# Substitutions in a minibinder against a Streptomyces DUF6415 protein

The target is a DUF6415 family natural product biosynthesis protein from Streptomyces.

Target sequence: MRSVLERIKNWEPLDVEEVFDDLDTAIGDQTPPAAVTDTLVDRLRNHLKQLSDIAVADEQYPPTAEMLRLVVRGVPLREECVPADYQQAVGLARRLAFVTSYLVDELIEAHYIKEAE

Starting binder sequence: SLPYLSKEEIISMLESEDAEERREVLERMLDAFIANGVPIDVPAGASVDELYNIVESVMDEYGGNYARYFYQ

A model of the two together, with the target as the first chain:
Amino acid sequence: MRSVLERIKNWEPLDVEEVFDDLDTAIGDQTPPAAVTDTLVDRLRNHLKQLSDIAVADEQYPPTAEMLRLVVRGVPLREECVPADYQQAVGLARRLAFVTSYLVDELIEAHYIKEAE
Amino acid sequence: SLPYLSKEEIISMLESEDAEERREVLERMLDAFIANGVPIDVPAGASVDELYNIVESVMDEYGGNYARYFYQ
């Protein structure tokens, strides 16, 4: 059994505002600039991993069928290499963002996480 | 949302040499779990060690999505 302190030290807190800001950057009105697109892909990968871990973390709150589908769909997306081509990299960022957006919405709707006030 | 208990605060207080500081953070963690629907019976007069064991047991059962409980 892990100690309380060890579990807290290993916890990576979720920043919901940061998730939504990065989603807007990827799939909002403006195409993300070339200078930030690779970083955006990395951040979206990390957000999607973190949300996926949250969805399955708690035995008392098992994932819904839709959450599980999104978690499974996200695995190959998170593992894709970032394309060197800018337009293809933007495409990856947007695909990551759509899955991330659907998953975070499911988690909020099911009360697995709390949205910002 | 504003954090109710931050990761850094929990670590700092759990590592404190002051047993009353350790008791305080354990009680705040239990209060957060209870406020979010976890059924916990805390014995009157529980020691700091007993509180620690109770929190550990709750975290075993509800463990991994701590933002659900510790952030407001």
């Amino acid at each position: 059994m892990r100690s309380v302190l060890e579990r807290i030290k290993n916890w990576e807190p979720l920043d919901v505002e940061e998730v939504f800001d990065d989603l807007d950057t990827a799939i909002g009105d403006q195409t993300p600039p070339a200078a930030v697109t690779d970083t955006l892909v990395d951040r979206l990968r990390n957000h999607l991993k973190q949300l996926s871990d949250i969805a399955v973390a708690d035995e008392q709150y098992p994932p819904t069928a839709e959450m599980l589908r999104l978690v499974v769909r996200g695995v190959p997306l998170r593992e894709e290499c970032v394309p060197a081509d800018y337009q293809q990299a933007v495409g990856l960022a947007r695909r990551l963002a759509f899955v991330t957006s659907y998953l975070v919405d499911e988690l909020i709707e099911a009360h697995y996480i709390k949205e910002a006030e | 949302s504003l954090p109710y208990l931050s990761k850094e605060e929990i670590i700092s207080m759990l590592e404190s040499e002051d047993a009353e500081e350790r008791r305080e953070v354990l009680e705040r963690m239990l209060d957060a779990f209870i406020a979010n629907g976890v059924p916990i019976d805390v014995p009157a007069g529980a020691s700091v060690d007993e509180l620690y064991n109770i929190v550990e047991s709750v975290m075993d059962e509800y463990g991994g999505n701590y933002a659900r409980y510790f952030y407001q």

All structures and binding effects described here come from computation, not measurement.

## A67→K

A67, in the binder's C-terminal loop, only grazes target W11. What happens with lysine here?

Prediction: The substitution is predicted to impair binding severely. The mutant has no reliable placement on the target, so the cause is uncertain, but a long, charged side chain may not fit beside the tryptophan.

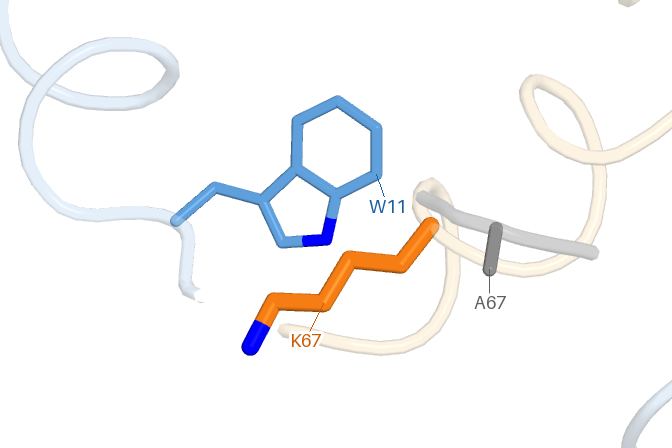
A67→K laid onto the incumbent's pose near target W11, with the old side chain gray, the new one orange and the target blue. The close-ups each come from a single predicted structure, whose polar contacts are dashed; the discussion ignores those that don't recur across predictions.

## Y71→F

In the same loop, Y71 rests against target W11 and P13, and its backbone hydrogen-bonds to target K114. What does removing its hydroxyl do?

Prediction: Predicted affinity decreases. F71 keeps W11 but loses P13 and K114. Other contacts also go, including the bond from binder Y69 to target D58, which suggests that the loop shifts.

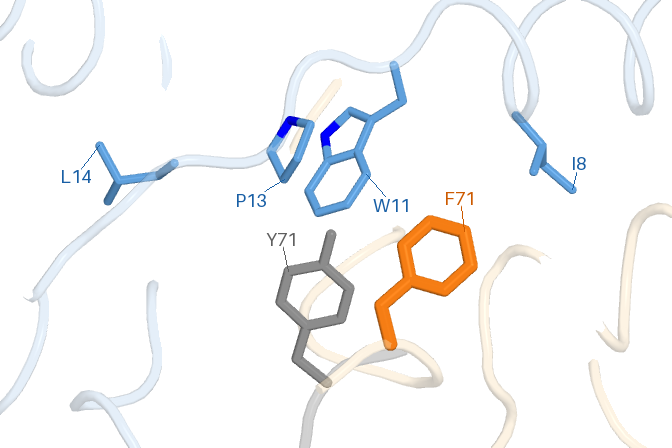
Y71→F with target I8, W11, P13 and L14.

## Y69→H

Binder loop residue Y69 hydrogen-bonds to target D58. How does histidine compare?

Prediction: This mutant is expected to be a much weaker binder, and its position on the target is uncertain. Histidine can donate a hydrogen bond too, but it may be too short to reach the aspartate.

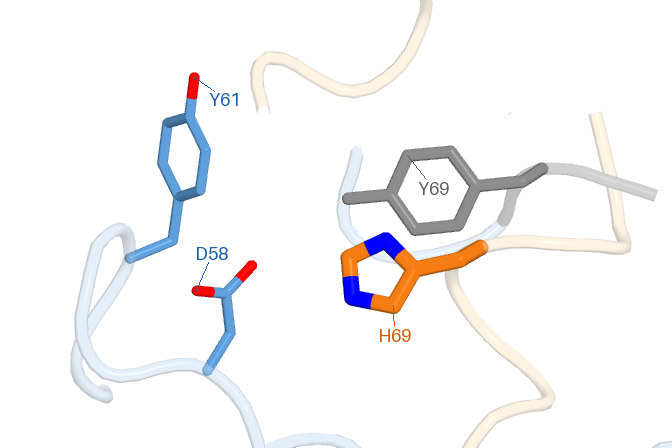
Y69→H with target D58 and Y61.

## K7→D

K7, in binder helix 1, lies against target I8, K9, W11 and P13 and hydrogen-bonds to the backbone of K9 and W11. What follows from putting aspartate there?

Prediction: Predicted affinity decreases sharply, and no trustworthy complex emerges. Short and negative, aspartate probably replaces neither lysine's packing nor its hydrogen bonds to backbone carbonyls.

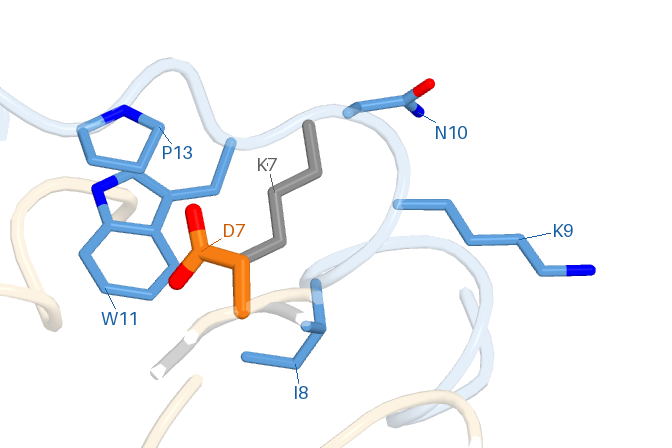
K7→D laid onto the incumbent's pose, with target I8, K9, W11 and P13.

## A67→I

Return to binder A67 and its faint contact with target W11. How does a hydrophobic isoleucine fare?

Prediction: It is expected to reduce affinity greatly, leaving no dependable bound structure. Since isoleucine is neutral, charge alone cannot explain both this result and lysine's. Size or shape may matter here.

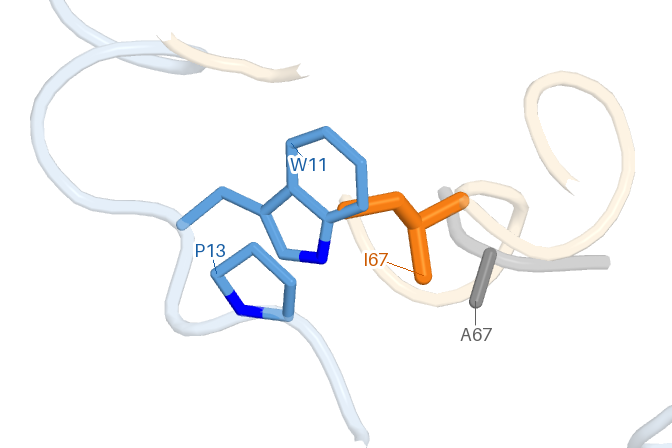
A67→I laid onto the incumbent's pose, with target W11 and P13.

## G64→Y

G64, in the loop just past binder helix 3, brushes target A57. What if it becomes tyrosine?

Prediction: A far weaker binder is expected, with no clear way of docking. Glycine allows backbone angles that other residues resist, so tyrosine may distort the loop, or its ring may simply lack room.

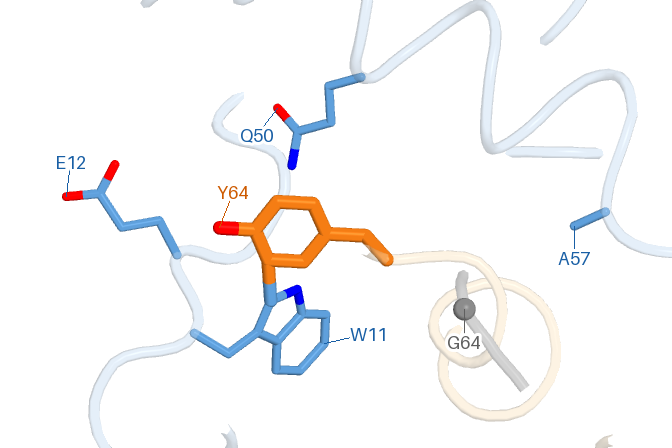
G64→Y with target W11, E12, Q50 and A57.

## M59→I

From binder helix 3, M59 nestles against target V4, R7 and I8. What comes of exchanging one hydrophobic residue for another?

Prediction: Isoleucine is predicted to impair binding greatly, and the mutant cannot be placed with confidence. Being shorter and branched near the backbone, isoleucine probably cannot follow methionine's path into this patch.

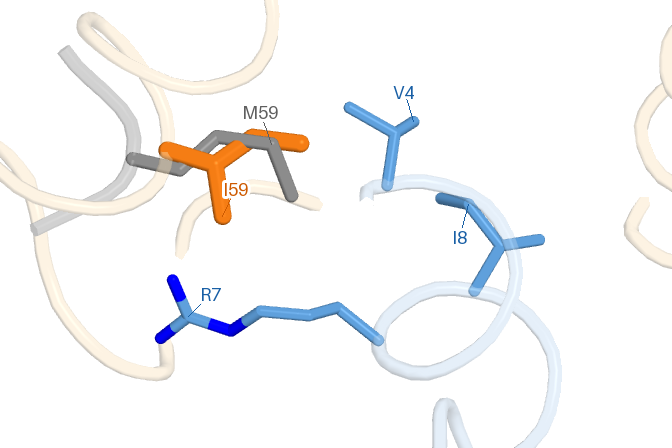
M59→I with target V4, R7 and I8.

## R68→G

Binder loop residue R68 leans on target Y61 and hydrogen-bonds to the backbone of target H111, while its own backbone bonds to target K114. What happens without its side chain?

Prediction: Predicted affinity decreases steeply, and the binding arrangement is unresolved. Losing the side-chain contacts is a plausible cause, as is a floppier loop.

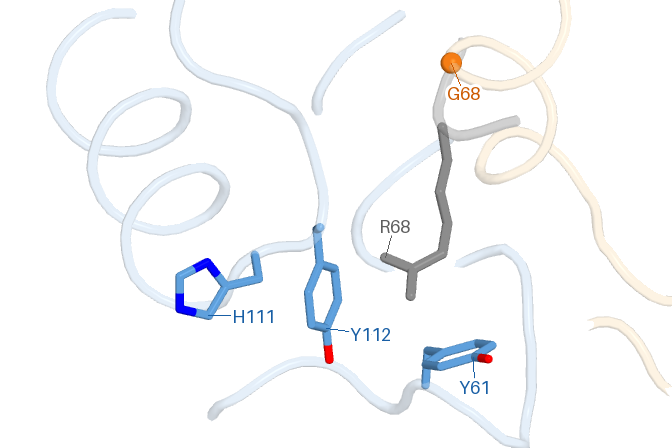
R68→G with target Y61, H111 and Y112.

## R68→V

The incumbent still has R68 engaging target Y61, H111 and K114. What does valine do in its place?

Prediction: Valine is also expected to reduce affinity greatly, again without a credible complex. As a stiff residue and a flexible one both suffer, the likelier explanation is the loss of arginine's reach and hydrogen bonding.

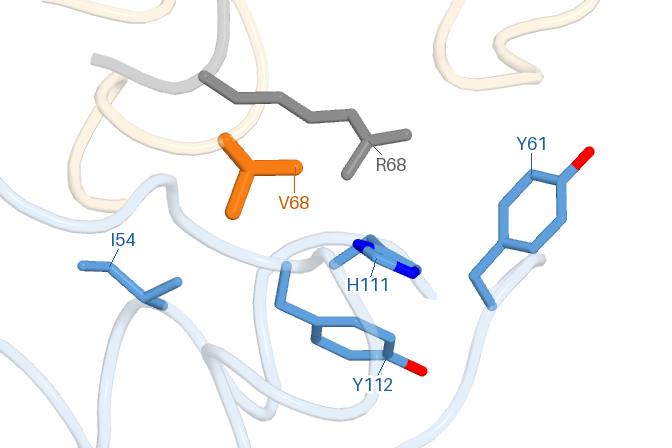
R68→V with target I54, Y61, H111 and Y112.

## M29→V

M29 extends from binder helix 2 to target I8. What is the effect of shortening it to valine?

Prediction: Predicted affinity is about the same, and the starting design remains the incumbent. V29 makes no lasting target contact, but binder A67 and R68 gain backbone hydrogen bonds with target K114 and Y112, respectively. These may offset losses here and at binder Y52 and Y71.

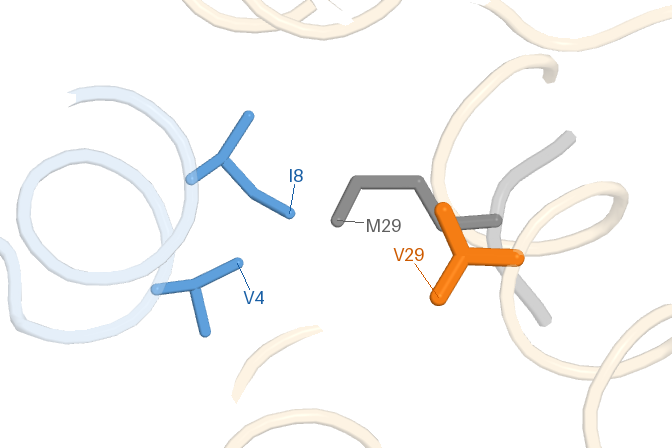
M29→V with target V4 and I8.

## I10→M

I10, in binder helix 1, touches target I8. How does an unbranched methionine perform?

Prediction: The substitution is predicted to improve binding, and this mutant becomes the incumbent. M10 keeps I8 and also reaches target W11, although binder Y71 loses its contact with that ring. The longer, more flexible chain probably covers this hydrophobic surface better.

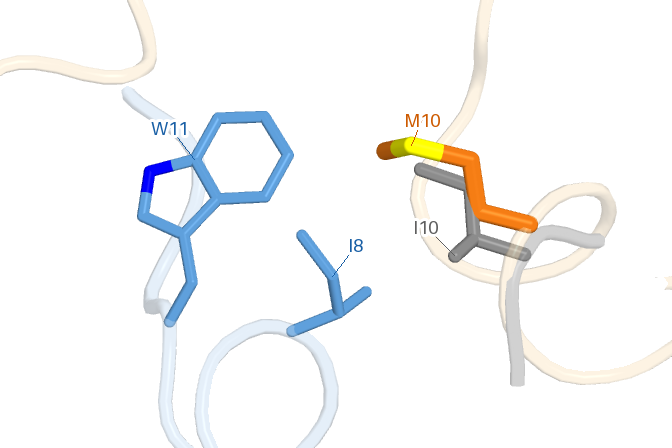
I10→M with target I8 and W11.

## Y66→W

Binder loop residue Y66 sits against target R7, I8 and W11. What does a larger aromatic side chain bring?

Prediction: The mutant is expected to be a much weaker binder than the incumbent. W66 touches the same residues, but binder N65 and R68 lose their hydrogen bonds to the target backbone at Y112 and H111. The extra bulk may push the neighboring loop out of position.

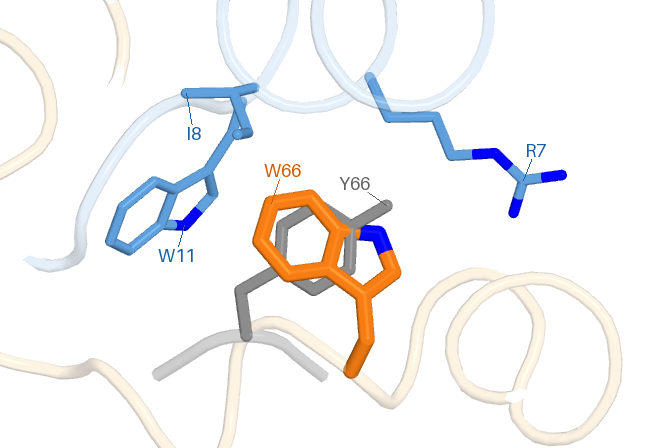
Y66→W with target R7, I8 and W11, the old binder laid onto the new pose.

## E15→I

E15, in binder helix 1, contacts target L5 and forms a salt bridge with target K9. What happens when isoleucine takes over?

Prediction: Predicted affinity increases, and I15 joins M10 in the incumbent. The salt bridge is gone while the L5 contact stays. A nonpolar partner for that leucine may be worth more than a charge pair competing with water.

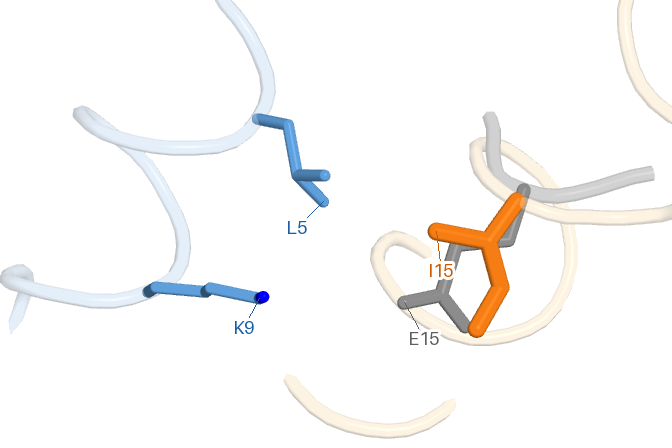
E15→I with target L5 and K9.

## I11→M

On the same binder helix, I11 meets target L5, I8 and K9. How does methionine do at this position?

Prediction: It is expected to reduce affinity, so I11 stays. M11 touches the same target residues, and the contacts do not explain the difference.

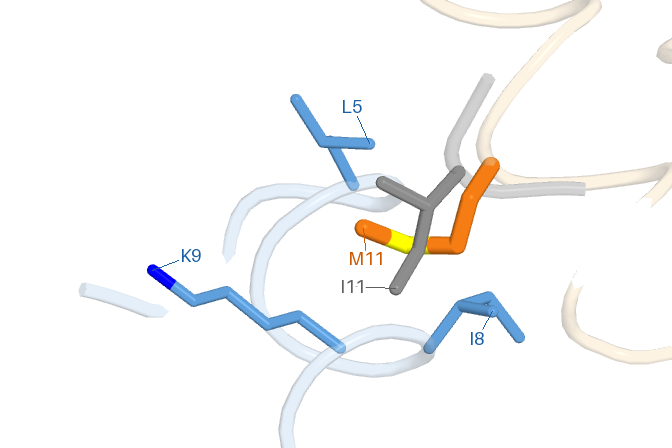
I11→M with target L5, I8 and K9.

## N65→R

N65, in the binder loop, hydrogen-bonds to the backbone of target Y112. What if arginine replaces it?

Prediction: Arginine is predicted to impair binding severely, and no convincing bound arrangement appears. A close approach to the target backbone probably suits a compact amide better than a long, charged chain.

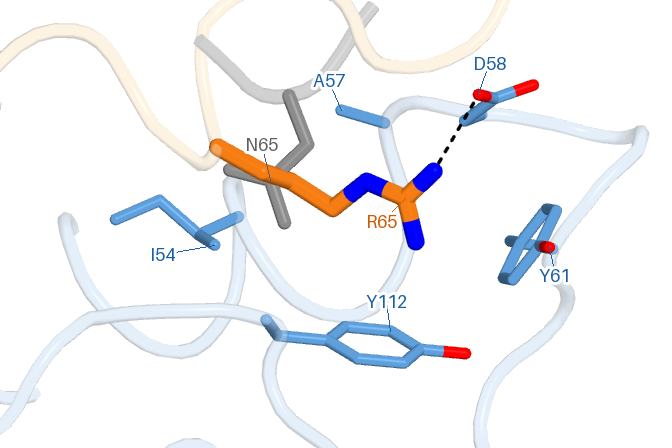
N65→R with target I54, A57, D58, Y61 and Y112.

## A67→N

In the incumbent, loop residue A67 now touches target I113. What does asparagine do here?

Prediction: It is expected to enhance affinity greatly and is carried forward with M10 and I15. N67 keeps I113, packs against target W11 and hydrogen-bonds to the backbone of target L14. Binder Q72 gains a bond to target D15 and binder Y4 meets target E117, while binder M10 lets go of W11. A small amide may satisfy the backbone where lysine and isoleucine fit poorly, though those were tried in the starting design.

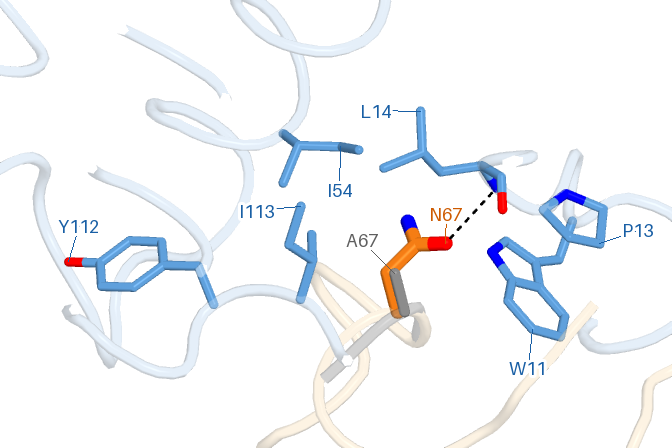
A67→N with target W11, P13, L14, I54, Y112 and I113.

## N67→Y

Binder N67 contacts target W11 and I113 and bonds to the backbone of target L14. How does tyrosine compare?

Prediction: Predicted affinity decreases sharply, and the incumbent keeps N67. Y67 spreads over target W11, E12, P13, L14 and I54 and forms new hydrogen bonds, but the bond to L14 disappears. So do those from binder N65 to target Y112 and from binder R68 to target K114. The ring seems to gain its contacts by displacing the loop.

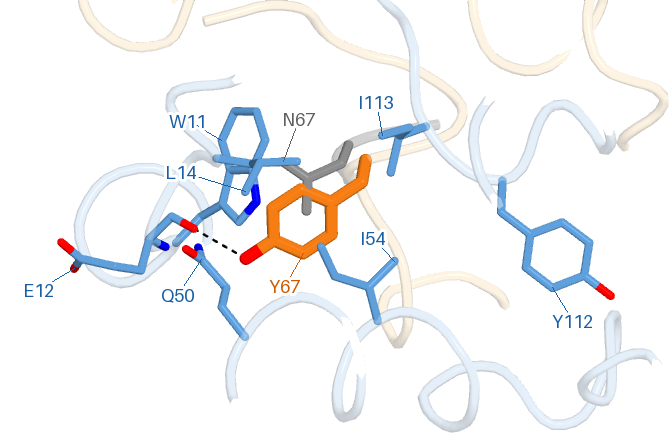
N67→Y with target W11, E12, L14, I54, Y112 and I113.

## E56→L

E56, in binder helix 3, touches target S3 and V4, hydrogen-bonds to S3, and bonds through its backbone to target R7. What does leucine change?

Prediction: Binding is predicted to be essentially unchanged, so E56 is retained. L56 lies against target M1, V4 and R7, and this packing may roughly repay the lost hydrogen bonds.

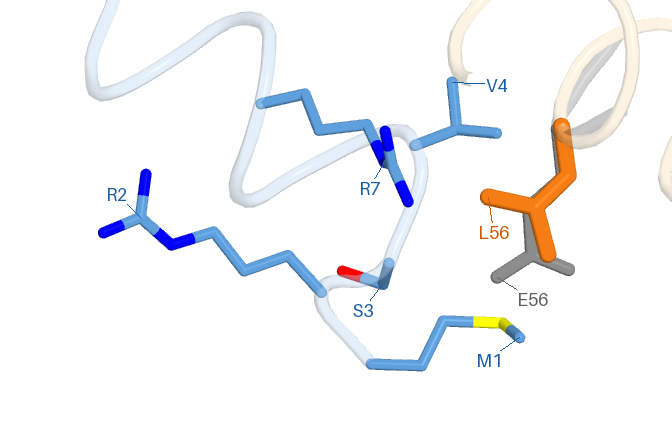
E56→L with target M1, R2, S3, V4 and R7.

## The resulting design

The best design is I10→M/E15→I/A67→N. It has a confidently modelled interface and is expected to be a much stronger binder than the starting design.

Final binder sequence: SLPYLSKEEMISMLISEDAEERREVLERMLDAFIANGVPIDVPAGASVDELYNIVESVMDEYGGNYNRYFYQ

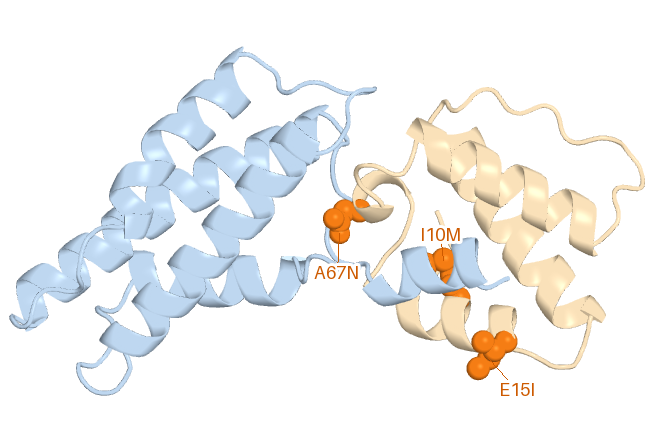
The whole final complex, with the target pale blue, the binder pale orange and the side chains of I10→M/E15→I/A67→N as orange spheres.

## What this target wants from a binder

Against the target's V4, L5, I8 and W11, the predictions favor hydrophobic side chains of particular shapes: methionine at binder positions 10 and 59, and isoleucine at 11 and 15. The two are not interchangeable, as the preference reverses even between neighbors 10 and 11. Binder position 7 favors lysine, which both packs and bonds to the target backbone. Positions 29 and 56 tolerate the substitutions tried.

In the binder's C-terminal loop, the predictions favor side chains that hydrogen-bond to the target backbone: asparagine at 65 for target Y112, asparagine at 67 for target L14, and arginine at 68 for target H111. They also favor keeping glycine at 64 and tyrosine at 66, 69 and 71, although binder Y69 makes no steady contact in the final complex.

The predictions argue against shortening binder K7 or R68 and against bulkier residues at binder positions 64 to 67 than the final design carries. In this loop, added contacts appear to help only when the neighboring hydrogen bonds survive.